Minibinder design against S-adenosyl-L-methionine hydrolase from Aghbyvirus

This site posed a mixed chemical problem. It offered aromatic side chains on a helix, a sheet with an exposed backbone edge, and a rim of charged residues. A binder had to cover the greasy surface while replacing the hydrogen bonds that polar groups lost on leaving water. All structures and binding effects described here were computed, and none was measured.

Target sequence, possibly one domain of the protein: MLNRMYVMMSAARGQSVSIDERNHNNLCRTLSEDLQYEWDEVQGCYKGVEERSVCVMVHDFREIWLLIKEAVNYSQESILIVDSRNKCFLYFPATNEMNYIGNMFNSKDKPLGVTDYSIINGIYYYVL

Starting binder, 79 residues: MRRFTIKNEEDLVDFIELFIEIFRSYPDPDFDYDVDKLEDLLRRYRSSRDEDDEPVIDPEEVAEILEKLLEAAEKAFEQ

Backbone model:
């Protein structure tokens, strides 16, 4: 269980596999080469729809701010901010709205009765 | 530009704690006054619960403080 802030976000627009893949690769390059942030690949499943995304370990507010700008650059509706207490907040840049959606949990096995989850390095992450 | 919006009072403490953590992670004198106000609100809220008083946090007051903090952040990071 991480005791630090992190952000989960996507660059996918849901238009086509090739566009979504290009956008994902561009985001990963930005994180590694331009920003040099600590991040992991995420394989998401949200209401049965698979989506590649990233989990970025952030050190401070400026890093979160820059990730919000990247999410807007990729026309993302929202990003997920997880605080050091594992509380999950969806931020919607276009409307300047934030919703608390629950707490982050993890498991080695796929959680029963959960339709939205993320896989990072073989571990399932999900919000309750 | 848009007014910052949060939901229902039961989640308000969680938002306050989030903003304190976020803004304290990047110290800036322009944040101090409003972050101190958030910490004071939490402190008074928790003291009221211990004394079995009816604690009240005004959602509009919190939203105004958070909006000021976001404006200060925009100024600090967009320059």
């Amino acid at each position: 269980m991480l005791n630090r802030m992190y952000v989960m976000m996507s660059a996918a627009r849901g238009q086509s596999v090739s566009i979504d893949e290009r956008n994902h690769n561009n985001l990963c390059r930005t994180l590694s080469e331009d920003l040099q942030y600590e991040w992991d690949e995420v394989q998401g499943c949200y209401k049965g729809v698979e989506e590649r995304s990233v989990c970025v370990m952030v050190h401070d507010f400026r890093e979160i701010w820059l990730l919000i700008k990247e999410a807007v650059n990729y026309s993302q509706e929202s990003i997920l901010i997880v605080d050091s207490r594992n509380k999950c907040f969806l931020y919607f840049p276009a409307t300047n709205e934030m919703n608390y959606i629950g707490n982050m949990f993890n498991s080695k096995d796929k959680p029963l009765g959960v339709t939205d989850y993320s896989i990072i390095n073989g571990i399932y992450y999900y919000v309750l | 530009m848009r007014r910052f919006t949060i939901k229902n009072e039961e989640d308000l403490v969680d938002f306050i704690e989030l903003f304190i953590e976020i803004f304290r992670s990047y110290p800036d004198p322009d944040f101090d006054y409003d972050v101190d106000k958030l910490e004071d609100l939490l402190r008074r809220y928790r003291s009221s619960r211990d004394e079995d008083d009816e604690p009240v946090i005004d959602p509009e007051e919190v939203a105004e403080i958070l909006e000021k903090l976001l404006e200060a952040a925009e100024k600090a990071f967009e320059q």

Each variant was built on the current lead, initially the starting binder, and compared with it. Residues belong to the binder unless marked as the target's.

Variant 1. Histidine went in place of Phe19, which lay against target Met98, and tyrosine in place of Phe77, which covered target Phe61, Arg62 and Trp65. Predicted binding was far weaker than that of the current lead. No reliable bound arrangement emerged. Both changes added polarity, which may have been costly in a hydrophobic setting.

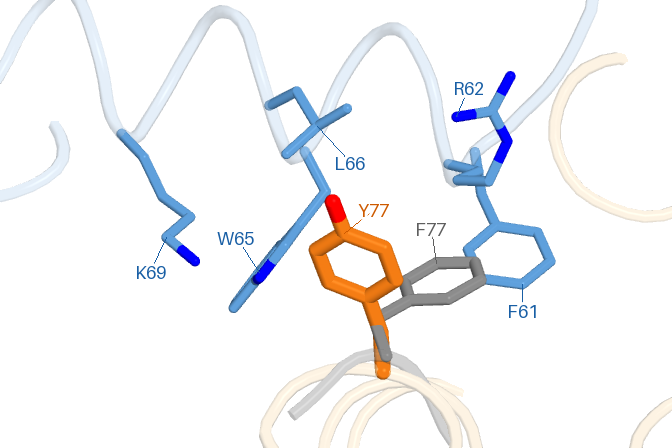
Tyrosine in place of Phe77 near target Phe61, Arg62 and Trp65, with the old side chain gray, the new one orange and target residues blue. Dashes in these pictures mark polar contacts in a single prediction; the description keeps to bonds found in a majority of the models.

Variant 2. Alanine replaced both Leu70, which grazed target Trp65, and Glu78, which hydrogen-bonded to that tryptophan and formed a salt bridge with target Lys69. The pair was predicted to make a much poorer binder. Its placement was uncertain. Shortening these side chains may have removed support for the binder's third helix or its hold on the target.

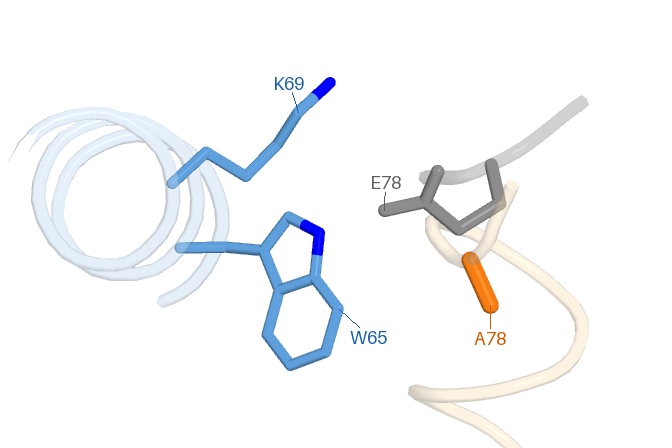
Alanine in place of Glu78, beside target Trp65 and Lys69.

Variant 3. Proline took the place of Leu18, which rested on target Phe89 and Met98, and arginine that of Glu74, which touched target Trp65. These changes sharply reduced modelled binding. No dependable complex was obtained. Proline lacks a backbone NH and could have disrupted the first helix, although the charge reversal may also have contributed.

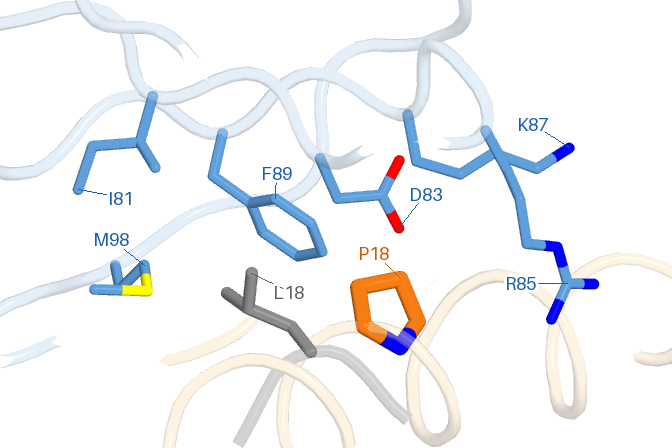
Proline in place of Leu18, near target Ile81, Phe89 and Met98.

Variant 4. Methionine went in place of Ile22, which met target Phe61 and Ile64, and isoleucine in place of Glu74, next to target Trp65. Predicted affinity was roughly maintained, and the lead stayed. Met22 also reached target Met5 and formed a backbone hydrogen bond with target Phe61, while Ile74 still touched the tryptophan. Arg2 lost its contacts, so gains and losses may have cancelled.

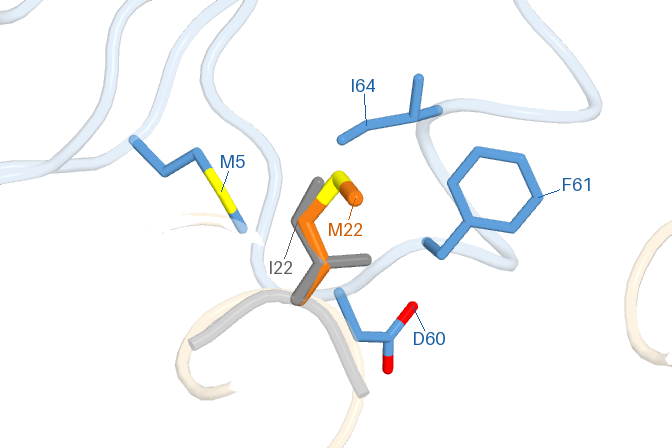
Methionine in place of Ile22, among target Met5, Phe61 and Ile64.

Variant 5. Asparagine replaced Thr5, whose backbone paired with target Asn96 and Met98. Aspartate replaced Glu21, which touched target Met5 and hydrogen-bonded to target Ser84, close to the like-charged target Asp83. Computed binding was far weaker than the lead's. The binder could not be placed reliably. Aspartate may have been too short to reach the serine, and asparagine favors an extended backbone less than threonine does.

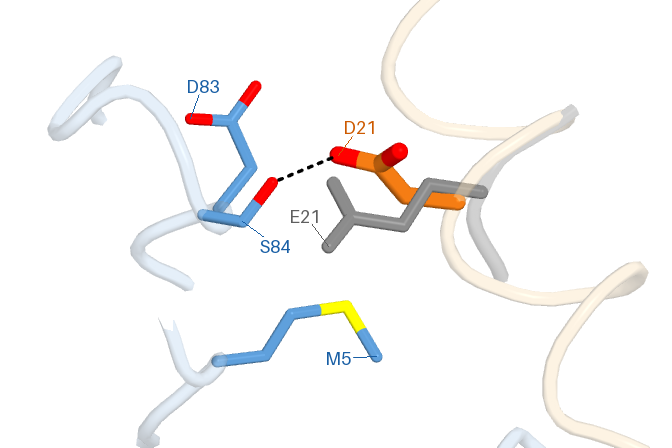
Aspartate in place of Glu21, near target Met5, Asp83 and Ser84.

Variant 6. Leucine went in place of Phe19, beside target Met98, and glutamate in place of Leu70, at the fringe of target Trp65. Against the lead, this was predicted to leave a much poorer binder. The binding geometry was unresolved. A smaller residue at 19 or a charge at 70 might have disturbed the binder's own packing.

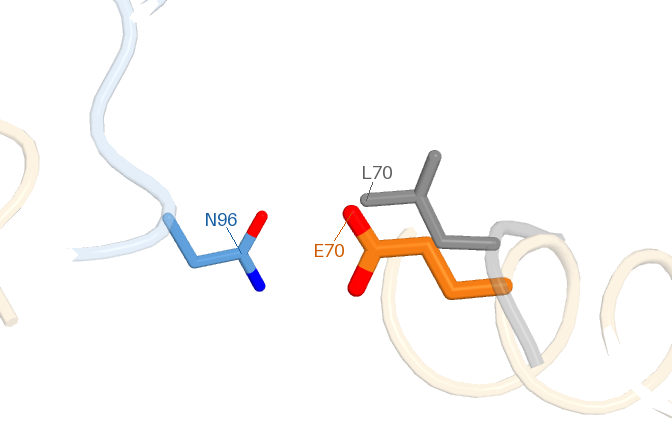
Glutamate in place of Leu70, with the variant overlaid on the lead's pose and target Asn96 drawn.

Variant 7. Tryptophan replaced both Asp14, which formed salt bridges with target Arg85 and Lys87 and touched target Phe89, and Tyr26, which lay against target Asp60 and Arg62. The effect was to reduce predicted binding. Trp14 lay across target Lys87, Phe89 and Tyr100 without the salt bridges, and Trp26 kept the tyrosine's neighbors. The extra bulk may have suited these polar margins poorly.

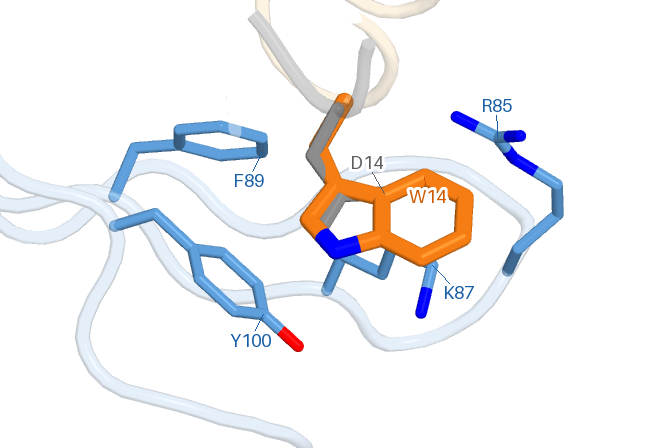
Tryptophan in place of Asp14, near target Arg85, Lys87, Phe89 and Tyr100.

Variant 8. Glutamine took the place of Ala73, which sat against target Phe61 and Trp65, and aspartate that of Glu78, the partner of target Trp65 and Lys69. Expected affinity decreased greatly. Gln73 still met the phenylalanine and Asp78 kept the salt bridge, but both lost the tryptophan. Crowding at 73 or shorter reach at 78 could have been responsible.

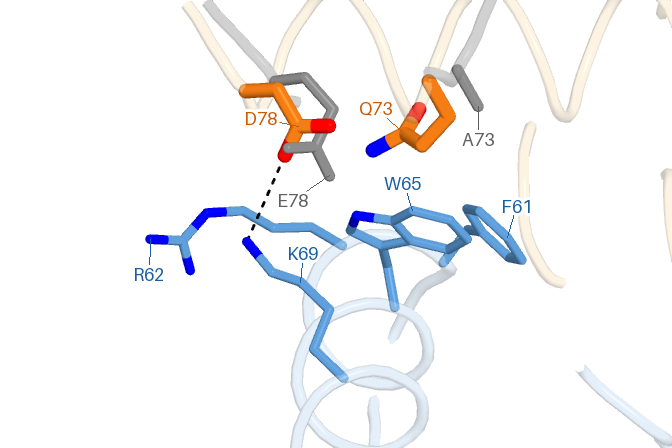
Glutamine in place of Ala73 and aspartate in place of Glu78, near target Phe61, Trp65 and Lys69.

Variant 9. Glutamine went in place of Tyr26, beside target Asp60 and Arg62, and tyrosine in place of Phe77, over target Phe61, Arg62 and Trp65. Predicted binding was about on par with the lead's, and the lead stayed. Gln26 made only glancing contact, while Tyr77 preserved the phenylalanine's coverage. A hydroxyl at 77 thus seemed tolerable, pointing to His19 as the likelier problem in variant 1.

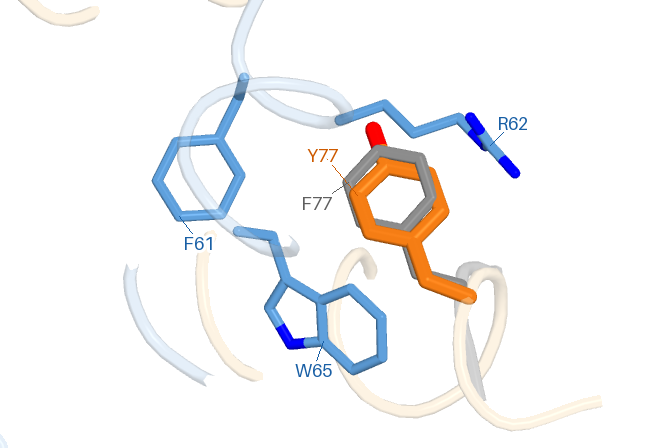
Tyrosine in place of Phe77, with target Phe61, Arg62 and Trp65.

Variant 10. Aspartate replaced Glu17, which formed a salt bridge with target Arg85, and histidine replaced Glu78, which engaged target Trp65 and Lys69. The result was predicted to be a much poorer binder. Asp17 kept its salt bridge, whereas His78 found no lasting partner. This suggested position 78 as the cause, though aspartate's weaker helix preference could also have mattered.

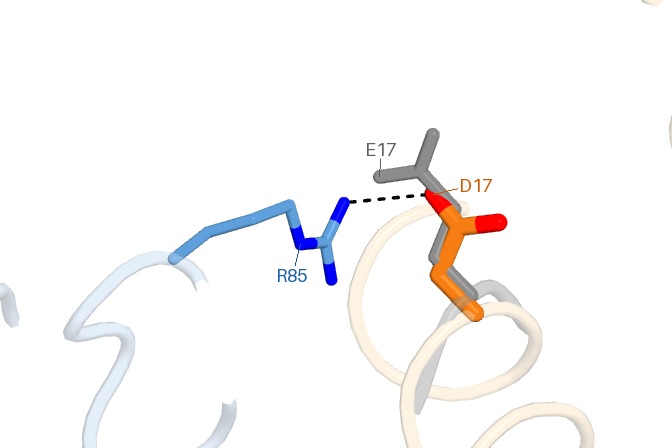
Aspartate in place of Glu17, beside target Arg85.

Variant 11. Aspartate went in place of Glu21, the partner of target Ser84. Valine went in place of Ser25, which touched target Asp60 and hydrogen-bonded to the backbone of target Phe61. Together they cut modelled binding steeply. No trustworthy pose was found. As in variant 5, aspartate may have fallen short, and valine had no hydroxyl to offer.

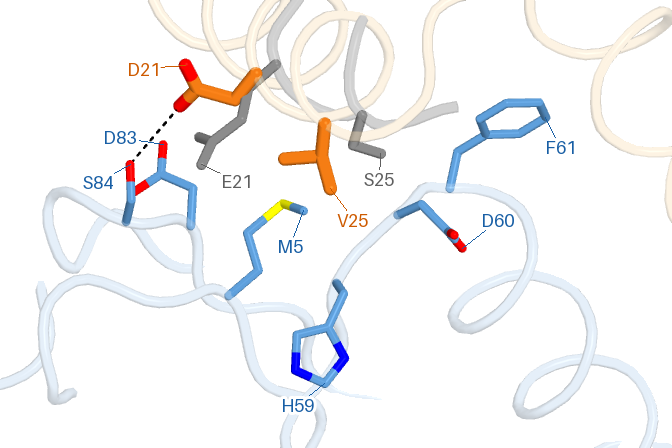
Aspartate in place of Glu21 and valine in place of Ser25, near target Asp60, Phe61, Asp83 and Ser84.

Variant 12. Glutamine replaced Phe4, which nestled against target Tyr91, Asn96 and Met98, and valine replaced Ile22, next to target Phe61 and Ile64. Computed affinity fell far below the lead's. Val22 kept its neighbors. Gln4 hydrogen-bonded to the backbone of target Met98, but the ring's packing and Thr5's backbone pairing were gone. The ring had probably helped hold this segment against the sheet.

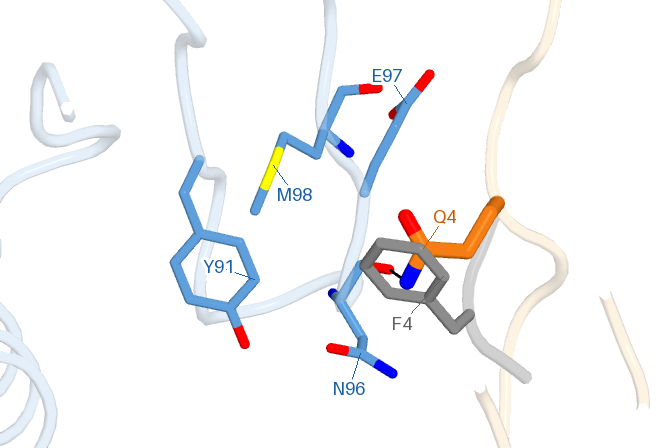
Glutamine in place of Phe4, near target Tyr91, Asn96 and Met98.

Variant 13. Lysine went in place of Arg3, which only brushed target Thr95 and Asn96, and methionine in place of Ile22, against target Phe61 and Ile64. Predicted binding was stronger, and this variant became the current lead. Both residues kept the same neighbors, so the contacts did not explain the gain. Flexible methionine may have fitted better, although it brought no net gain in variant 4.

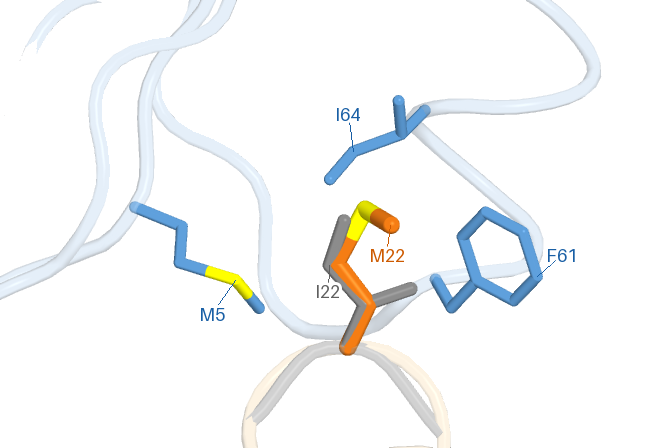
Methionine in place of Ile22, with target Met5, Phe61 and Ile64.

Variant 14. Serine replaced Lys3, on the outskirts of target Thr95 and Asn96, and glutamine replaced Phe77, which spanned target Phe61, Arg62 and Trp65. This was predicted to leave a poorer binder. Ser3 remained peripheral, Gln77 held only the tryptophan, and Glu78 lost its salt bridge. Reduced aromatic coverage seemed the likelier cause.

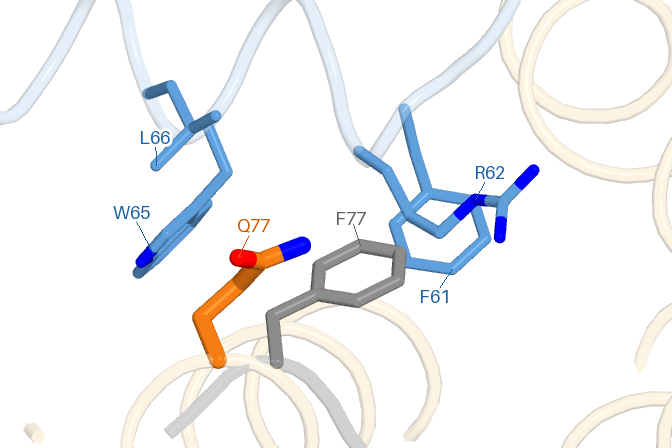
Glutamine in place of Phe77, near target Phe61, Arg62 and Trp65.

Variant 15. Aspartate took the place of Arg2, which lay along target Thr95 and hydrogen-bonded through its backbone to target Asn96. Isoleucine took that of Ala73, against target Phe61 and Trp65. The changes greatly reduced expected binding. Asp2 kept only the hydrogen bond. Ile73 touched both rings, but Phe77 lost target Phe61, suggesting crowding, though the charge reversal could not be excluded.

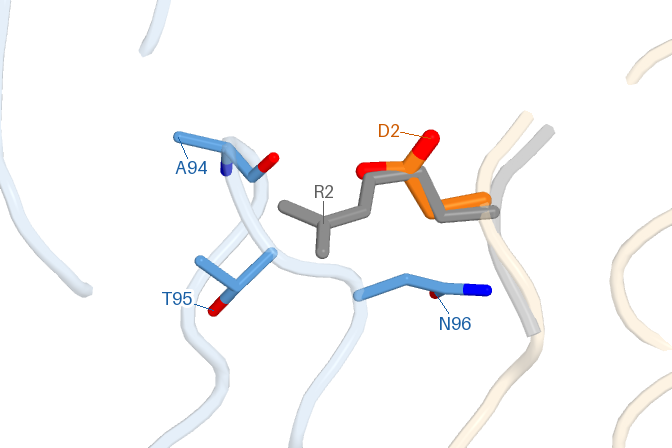
Aspartate in place of Arg2, near target Ala94, Thr95 and Asn96.

Variant 16. Isoleucine replaced both Arg2, beside target Thr95 and Asn96, and Met22, against target Phe61 and Ile64. Predicted affinity decreased. Ile2 touched only target Asn96, and Ile22 only target Phe61. Lys3 took up backbone pairing with the sheet as Phe4 and Thr5 lost contacts. Either this apparent slippage or the reversion at 22 could have caused the decline.

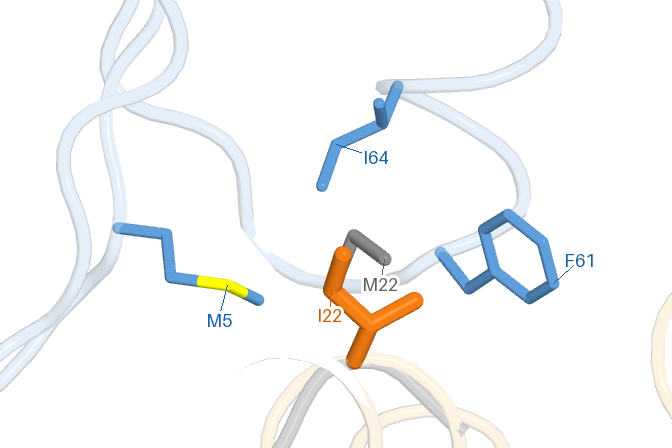
Isoleucine in place of Met22, with target Met5, Phe61 and Ile64.

Variant 17. Histidine went in place of Phe15, which touched target Phe89, Met98, Asn99 and Tyr100, and methionine in place of Tyr26, beside target Asp60 and Arg62. Computed binding was stronger, and this variant became the current lead. His15 kept those neighbors except the asparagine, while Met26 also reached target Phe61. Glu17 gained a salt bridge to target Lys87. Methionine may have extended the hydrophobic cover, but neither change was tested alone.

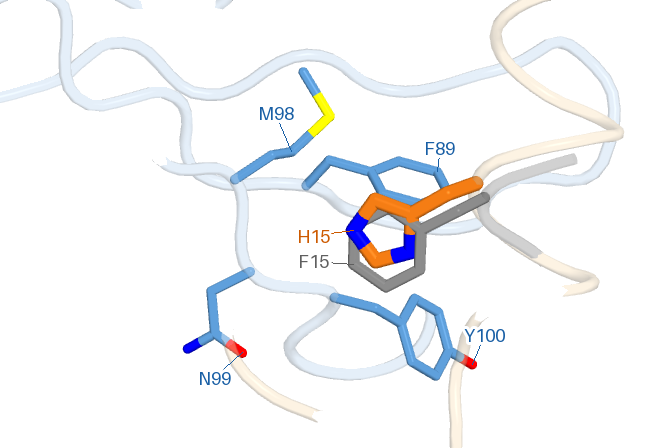
Histidine in place of Phe15, near target Phe89, Met98, Asn99 and Tyr100.

Variant 18. Leucine replaced both Glu74, which now hydrogen-bonded to target Trp65, and Phe77, over target Phe61, Arg62 and Trp65. The pair was predicted to make a poorer binder. Leu74 added contact with target Phe61 but gave up the hydrogen bond, and Leu77 kept the ring's neighbors. Since isoleucine at 74 had seemed tolerable, losing the ring was the more plausible cause.

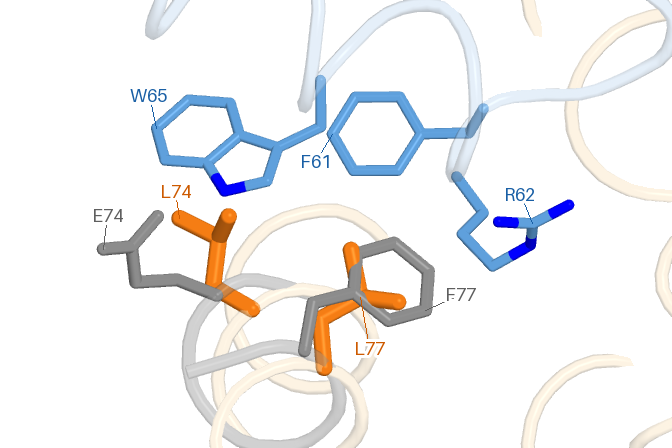
Leucine in place of Glu74 and Phe77, near target Phe61, Arg62 and Trp65.

Variant 19. Arginine went in place of Lys7, which touched target Glu97 and Asn99 and paired with the backbone of target Met98. Serine went in place of Asp14, which formed a salt bridge with target Lys87 and touched target Phe89 and Tyr100. These changes left predicted binding about as it was, and the lead stayed. Arg7 added contact with target Phe92 and a salt bridge to target Glu97, while Ser14 hydrogen-bonded to the lysine. The exchanges may have balanced.

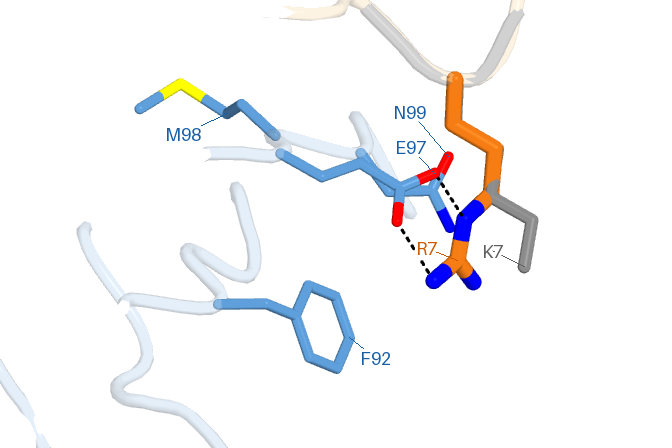
Arginine in place of Lys7, near target Phe92, Glu97, Met98 and Asn99.

The best design overall was variant 17, which carried Lys3, His15, Met22 and Met26. It had a confidently modelled interface and was predicted to bind better than the starting binder.

Final sequence: MRKFTIKNEEDLVDHIELFIEMFRSMPDPDFDYDVDKLEDLLRRYRSSRDEDDEPVIDPEEVAEILEKLLEAAEKAFEQ

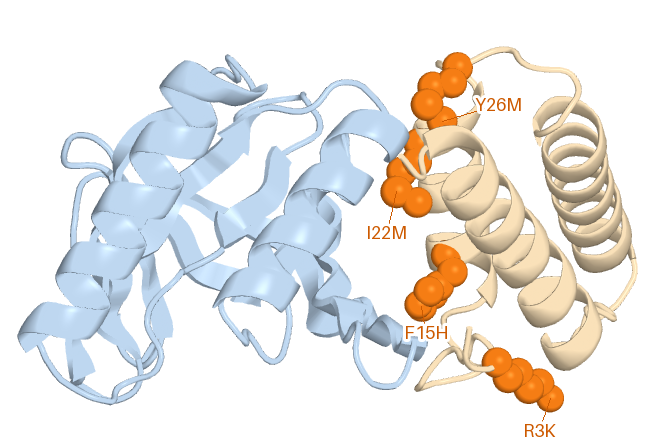
The final complex, with the target pale blue, the binder pale orange and side chains that differ from the start as orange spheres.

Because every variant paired changes, preferences at single positions remained inferences. Over target Phe61, Arg62, Ile64 and Trp65, the predictions favored an aromatic ring at binder position 77, a small residue at 73, flexible methionines at 22 and 26, and Leu70 retained. Along the target's sheet, they favored Arg2, Phe4 and the backbone pairing of Thr5, with His15, Leu18 and Phe19 covering the patch around target Phe89 and Met98. At the rim, they favored full-length Glu21 at target Ser84, an acid at 17 for target Arg85, and a small polar residue at 14 for target Lys87. Replacing Glu78 always accompanied a large predicted loss, although it made no steady contact in the final model.

The predictions argued against proline in the first helix, bulk at 73, paired tryptophans at 14 and 26, shortening Glu21, and removing the phenyl rings at 4, 19 or 77.